The target is a UDP-glucuronosyltransferase from Apocrita, possibly a single domain of the enzyme.

Target sequence: MAIETLPREALLAFYASFAKIAPVKVLMKCSNTTKLPPGLPSNVMTLPWIQQIAVLRHKNTRVFITHGGLMGTQEAFYYGIPMIGIPVFADQIKNVRILVNKNMACMLNPDNINEETVDAALNALLKDPKYR

Starting binder, a nanobody numbered sequentially along its chain: QVQLQESGGGLVQPGGSLRLSCAASGSISSFNSVGWYRQPPGKQREWVATIFRSGTKVYADSVKGRFAISRDNAKNTVYLQMNDLKPEDTAVYYCNAYRNGVDSWGQGTQVTVSS

In silico complex, binder last:
């Protein structure tokens, strides 16, 4: 997920929520860190490129945050990784809704990303056993 | 747009403490983030600490454990408690508040740490 393309308010909401889940680590794809707002929490690592399948297969991976593209969601589903879906386009909305109905995702509306909505999604996926 | 005014800077010896204040002309509780930055002599301005709207706090690695940010919403004031000050902490310290695509900056307060 190319998080540096989100509005600054949404990025700041993710920063705050990521800081709260420490010591859980966050791996974030970002090709240009100079475009990120200041305040990145210390439990967040950025990389310009991520071996997505290798990460999703890893035994310690607990949550995948994605826009809901078909290939990425099928990969995460195959490895049993619950998702936060942030769909922008109609096909992404459909993909994420299917996963929500299977207890494999929470949906975040890109127009309603704030600390409360991000916290709720992260806490649900990290703590509620229904997302196994 | 909110107006911000920093105070509390000064000259201090290494190991000393200072508390900076940033008074806002209006409500600060609705801002996505409020924070402190500093500009060392001859260098670019750098991020120091942030308090998010919920009260969550993050710090640059260089100040973690020595500096503490706090906020008093009733007084529309943000603080930076600086302990165990070192010569490399010498800088002009700026307050910043961000909301709705707009950054508001104070004029800065000088902190000098010198033996």
């Amino acid at each position: 997920m190319a998080i540096e393309t989100l509005p600054r308010e949404a990025l700041l909401a993710f920063y705050a929520s990521f800081a709260k889940i420490a010591p859980v680590k966050v791996l974030m794809k970002c090709s240009n860190t100079t475009k990120l707002p200041p305040g990145l929490p210390s439990n967040v690592m950025t990389l310009p490129w991520i071996q997505q399948i290798a990460v999703l297969r890893h035994k310690n991976t607990r949550v995948f945050i994605t826009h809901g593209g078909l290939m990425g969601t099928q990969e995460a589903f195959y490895y049993g990784i619950p998702m936060i879906g942030i769909p922008v386009f109609a096909d992404q909305i459909k993909n994420v809704r299917i996963l929500v109905n299977k207890n494999m995702a929470c949906m975040l509306n890109p127009d309603n990303i704030n600390e409360e909505t991000v916290d709720a999604a992260l806490n649900a996926l990290l703590k509620d056993p229904k997302y196994r | 747009q909110v107006q911000l005014q920093e105070s509390g800077g000064g000259l201090v010896q290494p190991g000393g403490s200072l508390r900076l204040s940033c008074a806002a002309s209006g409500s600060i509780s609705s801002f996505n983030s409020v924070g402190w930055y500093r500009q060392p002599p001859g260098k670019q301005r750098e991020w120091v600490a942030t308090i998010f709207r919920s009260g969550t706090k993050v710090y640059a690695d260089s100040v973690k454990g020595r500096f503490a940010i706090s906020r008093d919403n009733a007084k529309n004031t943000v603080y930076l408690q600086m302990n165990d000050l070192k010569p490399e902490d010498t800088a002009v310290y700026y307050c910043n508040a961000y909301r709705n695509g707009v950054d508001s900056w104070g004029q800065g307060t000088q902190v000098t740490v010198s033996s």

However plausible they seem, all the structures and binding effects here are computed, not measured.

## Trial 1

Problem: Is the predicted effect of T56W+D103W on affinity enhancing, neutral or detrimental?

Solution: Strongly detrimental. In the starting binder, T56 in CDR2 rests against target A16 and K20, while D103 in CDR3 forms a salt bridge with target R8. The variant docks differently: W56 meets target M1, T5, L6, P7, V88 and P110, and W103 meets A90 and I93. Added bulk and the lost charge pair may both disfavor the original pose. The starting design remains the incumbent, the best so far.

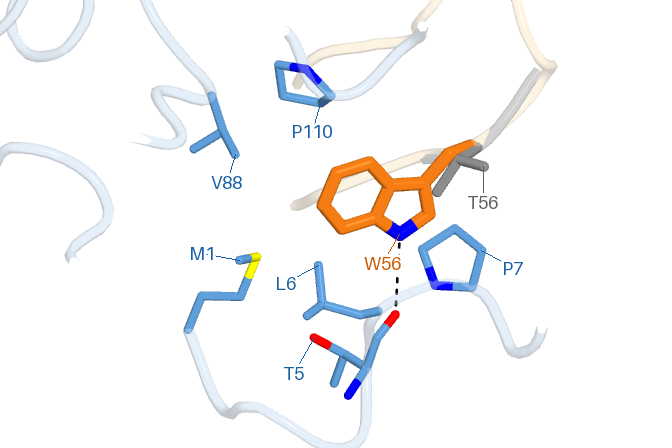
T56W in the superimposed binders near target M1, T5, L6, P7, V88 and P110, with the old side chain gray, the new one orange and target residues blue. Here and below, any dashes link polar atoms that lie close in one sampled model; the text goes by what most predictions agree on, which may be fewer bonds.

## Trial 2

Problem: Would you expect S33T+N100G to destabilise the binder–target complex?

Solution: No, it is predicted to be stabilised. In CDR1, S33 only grazes target L12, whereas T33 packs against it, plausibly through its extra methyl group. In CDR3, position 100 just brushes target E9 before and after. Elsewhere, binder T56 loses contact with target A16. Neither mutation can take sole credit, and both pass into the new incumbent.

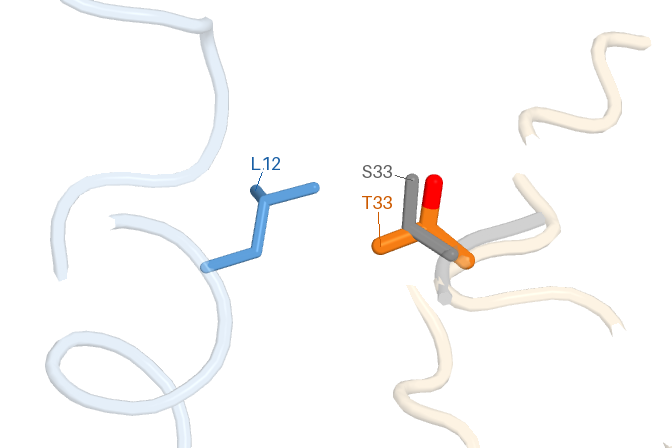
S33T beside target L12.

## Trial 3

Problem: In a word or two, what is the predicted binding consequence of F52W+G100A?

Solution: Steep decline. The incumbent's F52, in CDR2, lies against L12, Y15 and A16 on a target helix, a hydrophobic patch well suited to a phenyl ring. Binder G100 hardly reaches target E9. The variant has no reliable pose, so its contacts are unknown, but tryptophan may be too large for the patch. The incumbent stays.

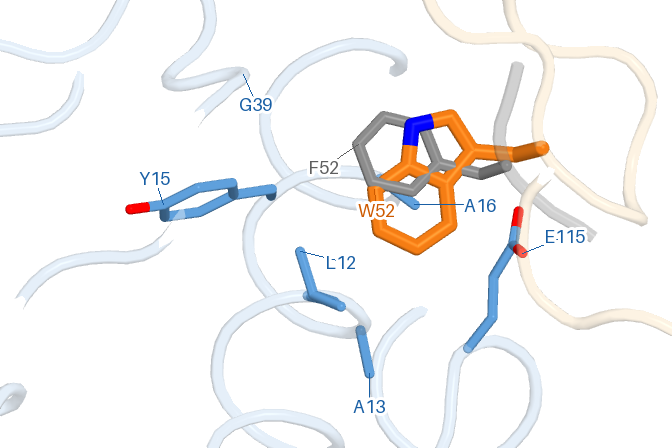
F52W among target L12, A13, Y15, A16, G39 and E115.

## Trial 4

Problem: In your opinion, does Y98R+G100N push the predicted affinity up or down?

Solution: Far down. Binder Y98, in CDR3, packs against target R8, E9 and L12 and hydrogen-bonds to E9. Arginine gives up the aromatic ring and could bring positive charge close to R8. G100N merely restores the starting residue, making Y98R the likelier cause, although no dependable pose emerges to show how. Neither mutation is kept.

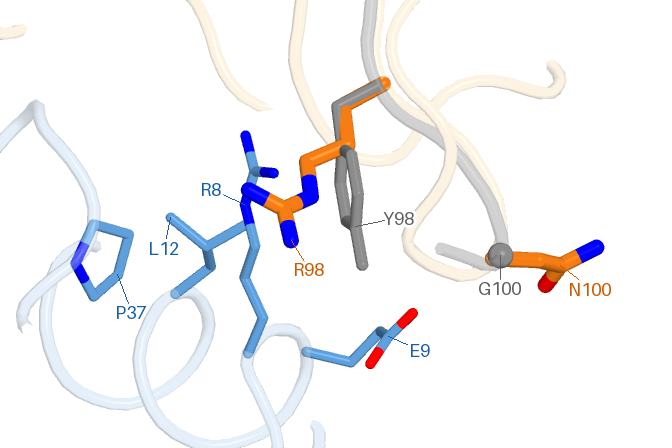
Y98R+G100N overlaid on the incumbent's pose, near target R8, E9, L12 and P37.

## Trial 5

Problem: Does Y98W+D103E make this a better binder in the predictions?

Solution: No, a much worse one. Both mutations look conservative, but tryptophan lacks the hydroxyl that lets binder Y98 bond to target E9, and glutamate lengthens the side chain that pairs with target R8. Geometry may matter here as much as chemical class. The variant cannot be placed with confidence, and the incumbent holds.

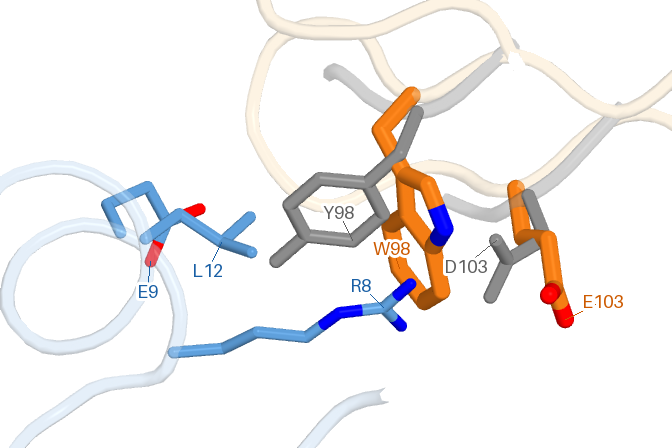
Y98W+D103E overlaid on the incumbent's pose, near target R8, E9 and L12.

## Trial 6

Problem: Classify the predicted effect of F52M+Y98W on affinity: enhancing, neutral or detrimental?

Solution: Severely detrimental. In the incumbent, F52 and Y98 both contact target L12. Methionine is hydrophobic but flexible and has no flat ring, while tryptophan is broader than tyrosine, so either could spoil this shared packing. With no trustworthy pose, that remains an inference. Both mutations are dropped.

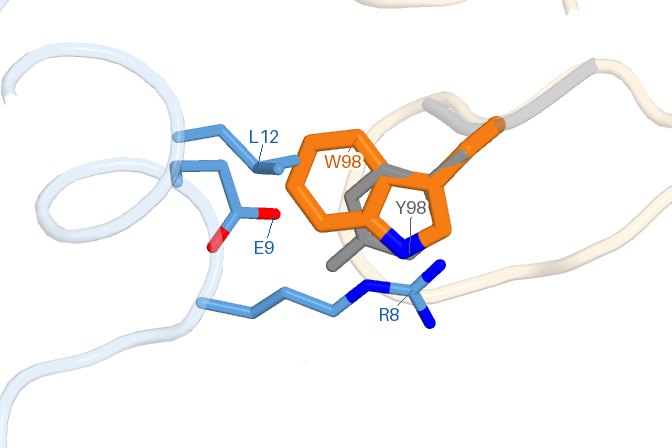
Y98W overlaid on the incumbent's pose, beside target R8, E9 and L12.

## Trial 7

Problem: Would you expect Y98W+G101A to destabilise the complex?

Solution: Yes, it is likely to be greatly destabilised. Binder G101, in CDR3, hydrogen-bonds through its backbone to target E9, which also bonds to binder Y98. Alanine restricts backbone angles and might disturb that turn. However, the variant's placement is uncertain, and Y98W, which appears in other poor variants, could account for the loss by itself. The incumbent stands.

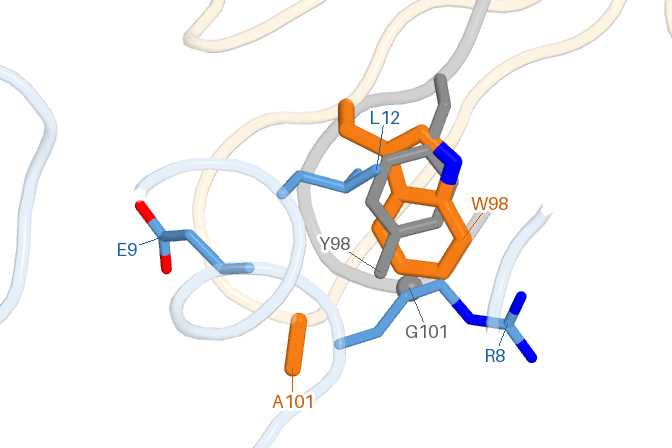
Y98W+G101A near target R8, E9 and L12.

## Trial 8

Problem: Sum up the predicted binding consequence of N32H+S54H or two.

Solution: Sharp decline. In CDR1, N32 only skims target E9, L12 and E115, while H32 packs against E9. In CDR2, S54 hydrogen-bonds to target E115, while H54 merely rests against it. Losing a small hydroxyl that suits the carboxylate may cost more than the new packing returns, though either histidine could be responsible. Neither is retained.

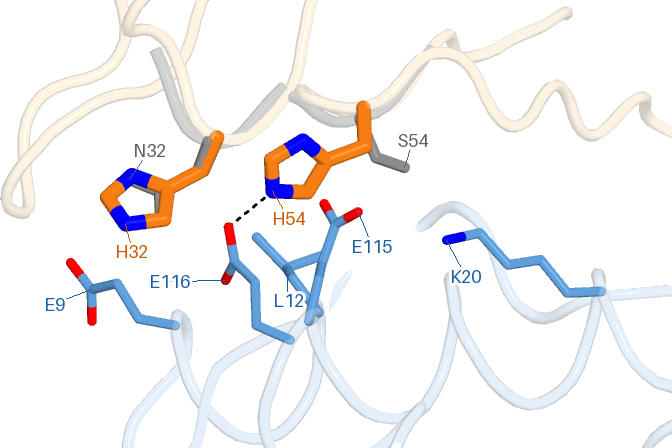
N32H+S54H with target E9, L12, K20, E115 and E116.

## Trial 9

Problem: Which way do you think Y98R+D103K moves the predicted affinity?

Solution: Down, by a wide margin. Binder Y98 and D103 both engage target R8, one by packing and the other by a salt bridge. Two positive replacements would probably repel that arginine, despite the acidic target E9 next door. No credible pose is found, and the incumbent is unchanged.

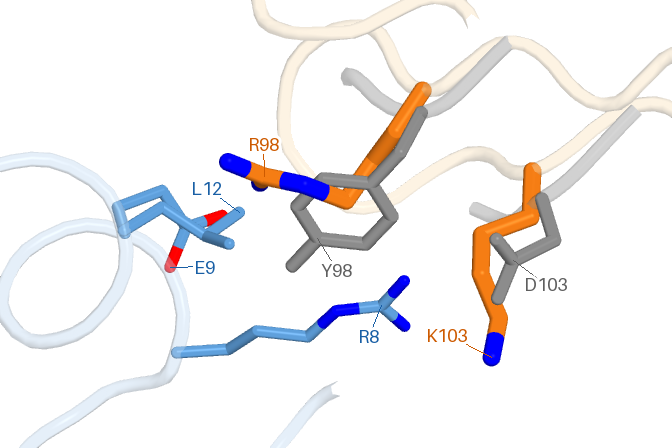
Y98R+D103K overlaid on the incumbent's pose, near target R8, E9 and L12.

## Trial 10

Problem: Is T56P expected to make this a better binder?

Solution: Yes, it is. The incumbent's T56 packs only against target K20, whereas P56 also reaches target A16. Proline's compact, nonpolar ring seems to suit the alanine methyl and the lysine's hydrocarbon stem without the bulk of tryptophan, and it may also stiffen CDR2. As the only change, T56P earns the credit and joins the incumbent.

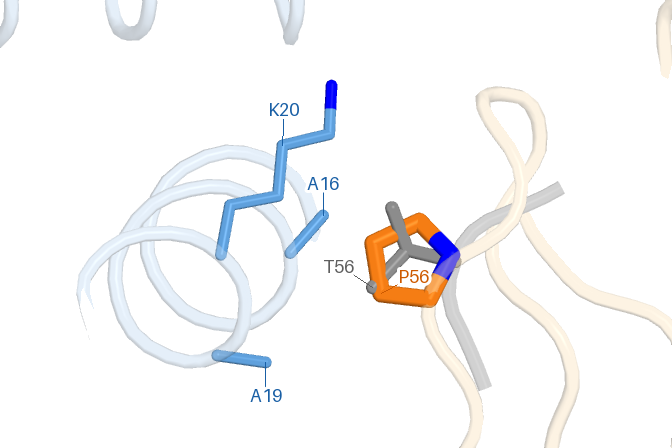
T56P beside target A16, A19 and K20.

## Trial 11

Problem: Would you class the predicted effect of F52I+G101L as enhancing, neutral or detrimental?

Solution: Highly detrimental. Branched isoleucine may not cover target L12, Y15 and A16 as binder F52 does. Leucine at binder position 101 could crowd the turn whose backbone bonds to target E9. The variant yields no convincing pose, and the two effects cannot be separated. The incumbent remains.

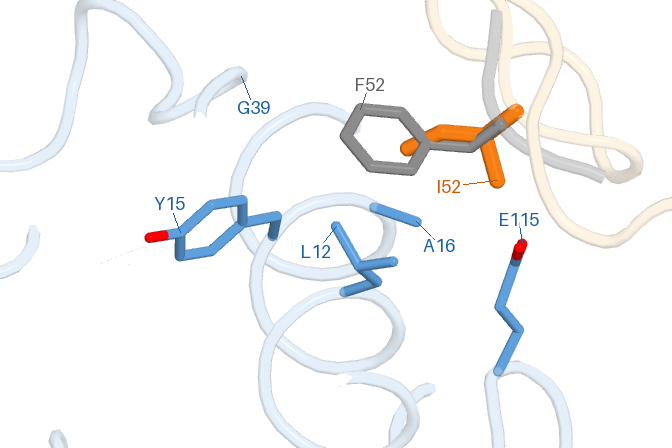
F52I overlaid on the incumbent's pose, among target L12, Y15, A16, G39 and E115.

## Trial 12

Problem: Would you expect G100A to destabilise the complex?

Solution: No, predicted stability stays about the same. Either residue at binder position 100 makes only glancing contact with target E9, so the methyl apparently adds and disturbs little. This points to F52W as the main cause of the loss in trial 3, although that incumbent lacked P56. G100 is kept.

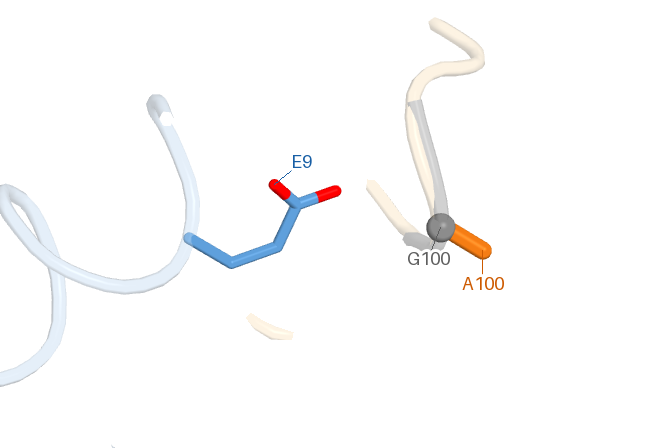
G100A beside target E9.

## Trial 13

Problem: Briefly, what is the predicted binding consequence of F52L+G101F?

Solution: Major decline. Leucine keeps binder position 52 hydrophobic but removes the ring that lies on target L12, Y15 and A16. Phenylalanine adds considerable bulk where the binder's G101 backbone approaches target E9. Either change could disrupt docking, and the pose is too uncertain to say which. Both are discarded.

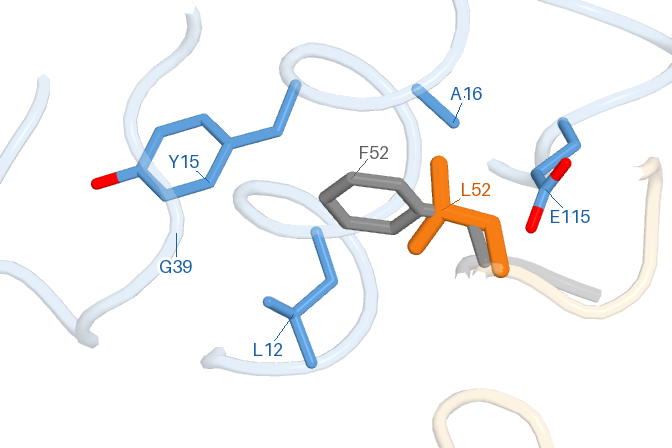
F52L overlaid on the incumbent's pose, among target L12, Y15, A16, G39 and E115.

## Trial 14

Problem: What is your view: does R53K+Y98I send the predicted affinity up or down?

Solution: A long way down. In CDR2, K53 keeps the hydrogen bond from its backbone to target E115 but loses R53's salt bridge with target E116, so charge alone seems insufficient. Binder I98 still packs against target L12 but gives up R8 and E9, including the hydrogen bond. Both losses plausibly contribute, and the incumbent stays.

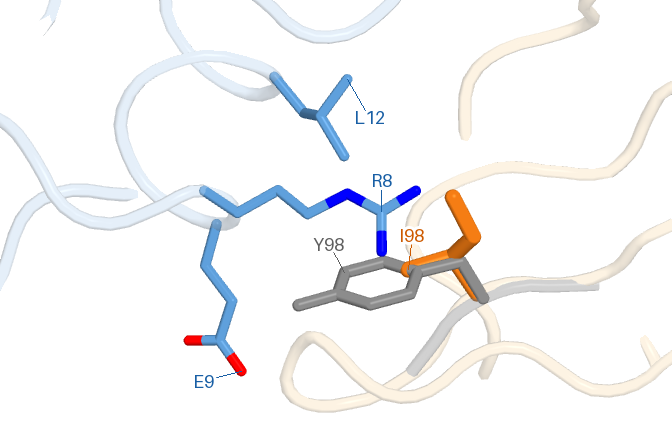
Y98I beside target R8, E9 and L12.

## Trial 15

Problem: Does S54T+V58T give a better binder, as modelled?

Solution: Yes, it does. Binder T54 preserves serine's hydrogen bonds to target K20 and E115, including the one from its own backbone, and adds packing against E115. Also in CDR2, V58 packs against G39 and P41 in a target loop. The similarly shaped T58 keeps the P41 contact and hydrogen-bonds to the G39 backbone. Either mutation may supply the gain, and both are carried forward.

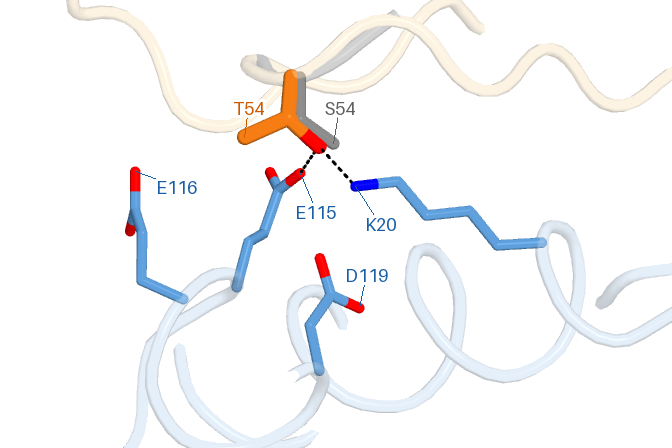
S54T with target K20, E115, E116 and D119.

## What the predictions favor

The best design combines S33T+S54T+T56P+V58T+N100G. It is predicted to bind far better than the starting nanobody, with a confidently modelled interface.

Final sequence: QVQLQESGGGLVQPGGSLRLSCAASGSISSFNTVGWYRQPPGKQREWVATIFRTGPKTYADSVKGRFAISRDNAKNTVYLQMNDLKPEDTAVYYCNAYRGGVDSWGQGTQVTVSS

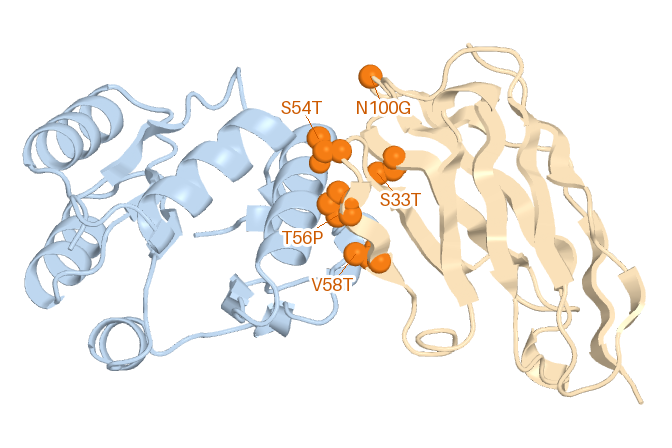
The final complex, with the target pale blue, the binder pale orange and side chains that differ from the start as orange spheres.

The predictions favor F52 on the target's hydrophobic L12, Y15 and A16, supported by compact binder residues: T33 against L12 and P56 against A16 and K20. Target R8 and E9 suit the binder's Y98 ring and hydroxyl, G101 backbone and acidic D103. Target K20, E115 and E116 suit a small hydroxyl-bearing residue at binder position 54 and arginine at 53.

Along the target's P38–S42 loop, binder T58 provides both packing and a hydrogen bond. The untested framework residues Y37 and W47 pack against this loop, and K64 bonds to target S42. Binder position 100 is peripheral and tolerates glycine or alanine.

The predictions discourage replacing binder F52, Y98, G101 or D103, adding positive charge near target R8, or putting bulky rings at binder positions 54 and 56, though all this evidence comes from paired mutations. They favor small changes that add packing or a hydrogen bond while preserving the central contacts.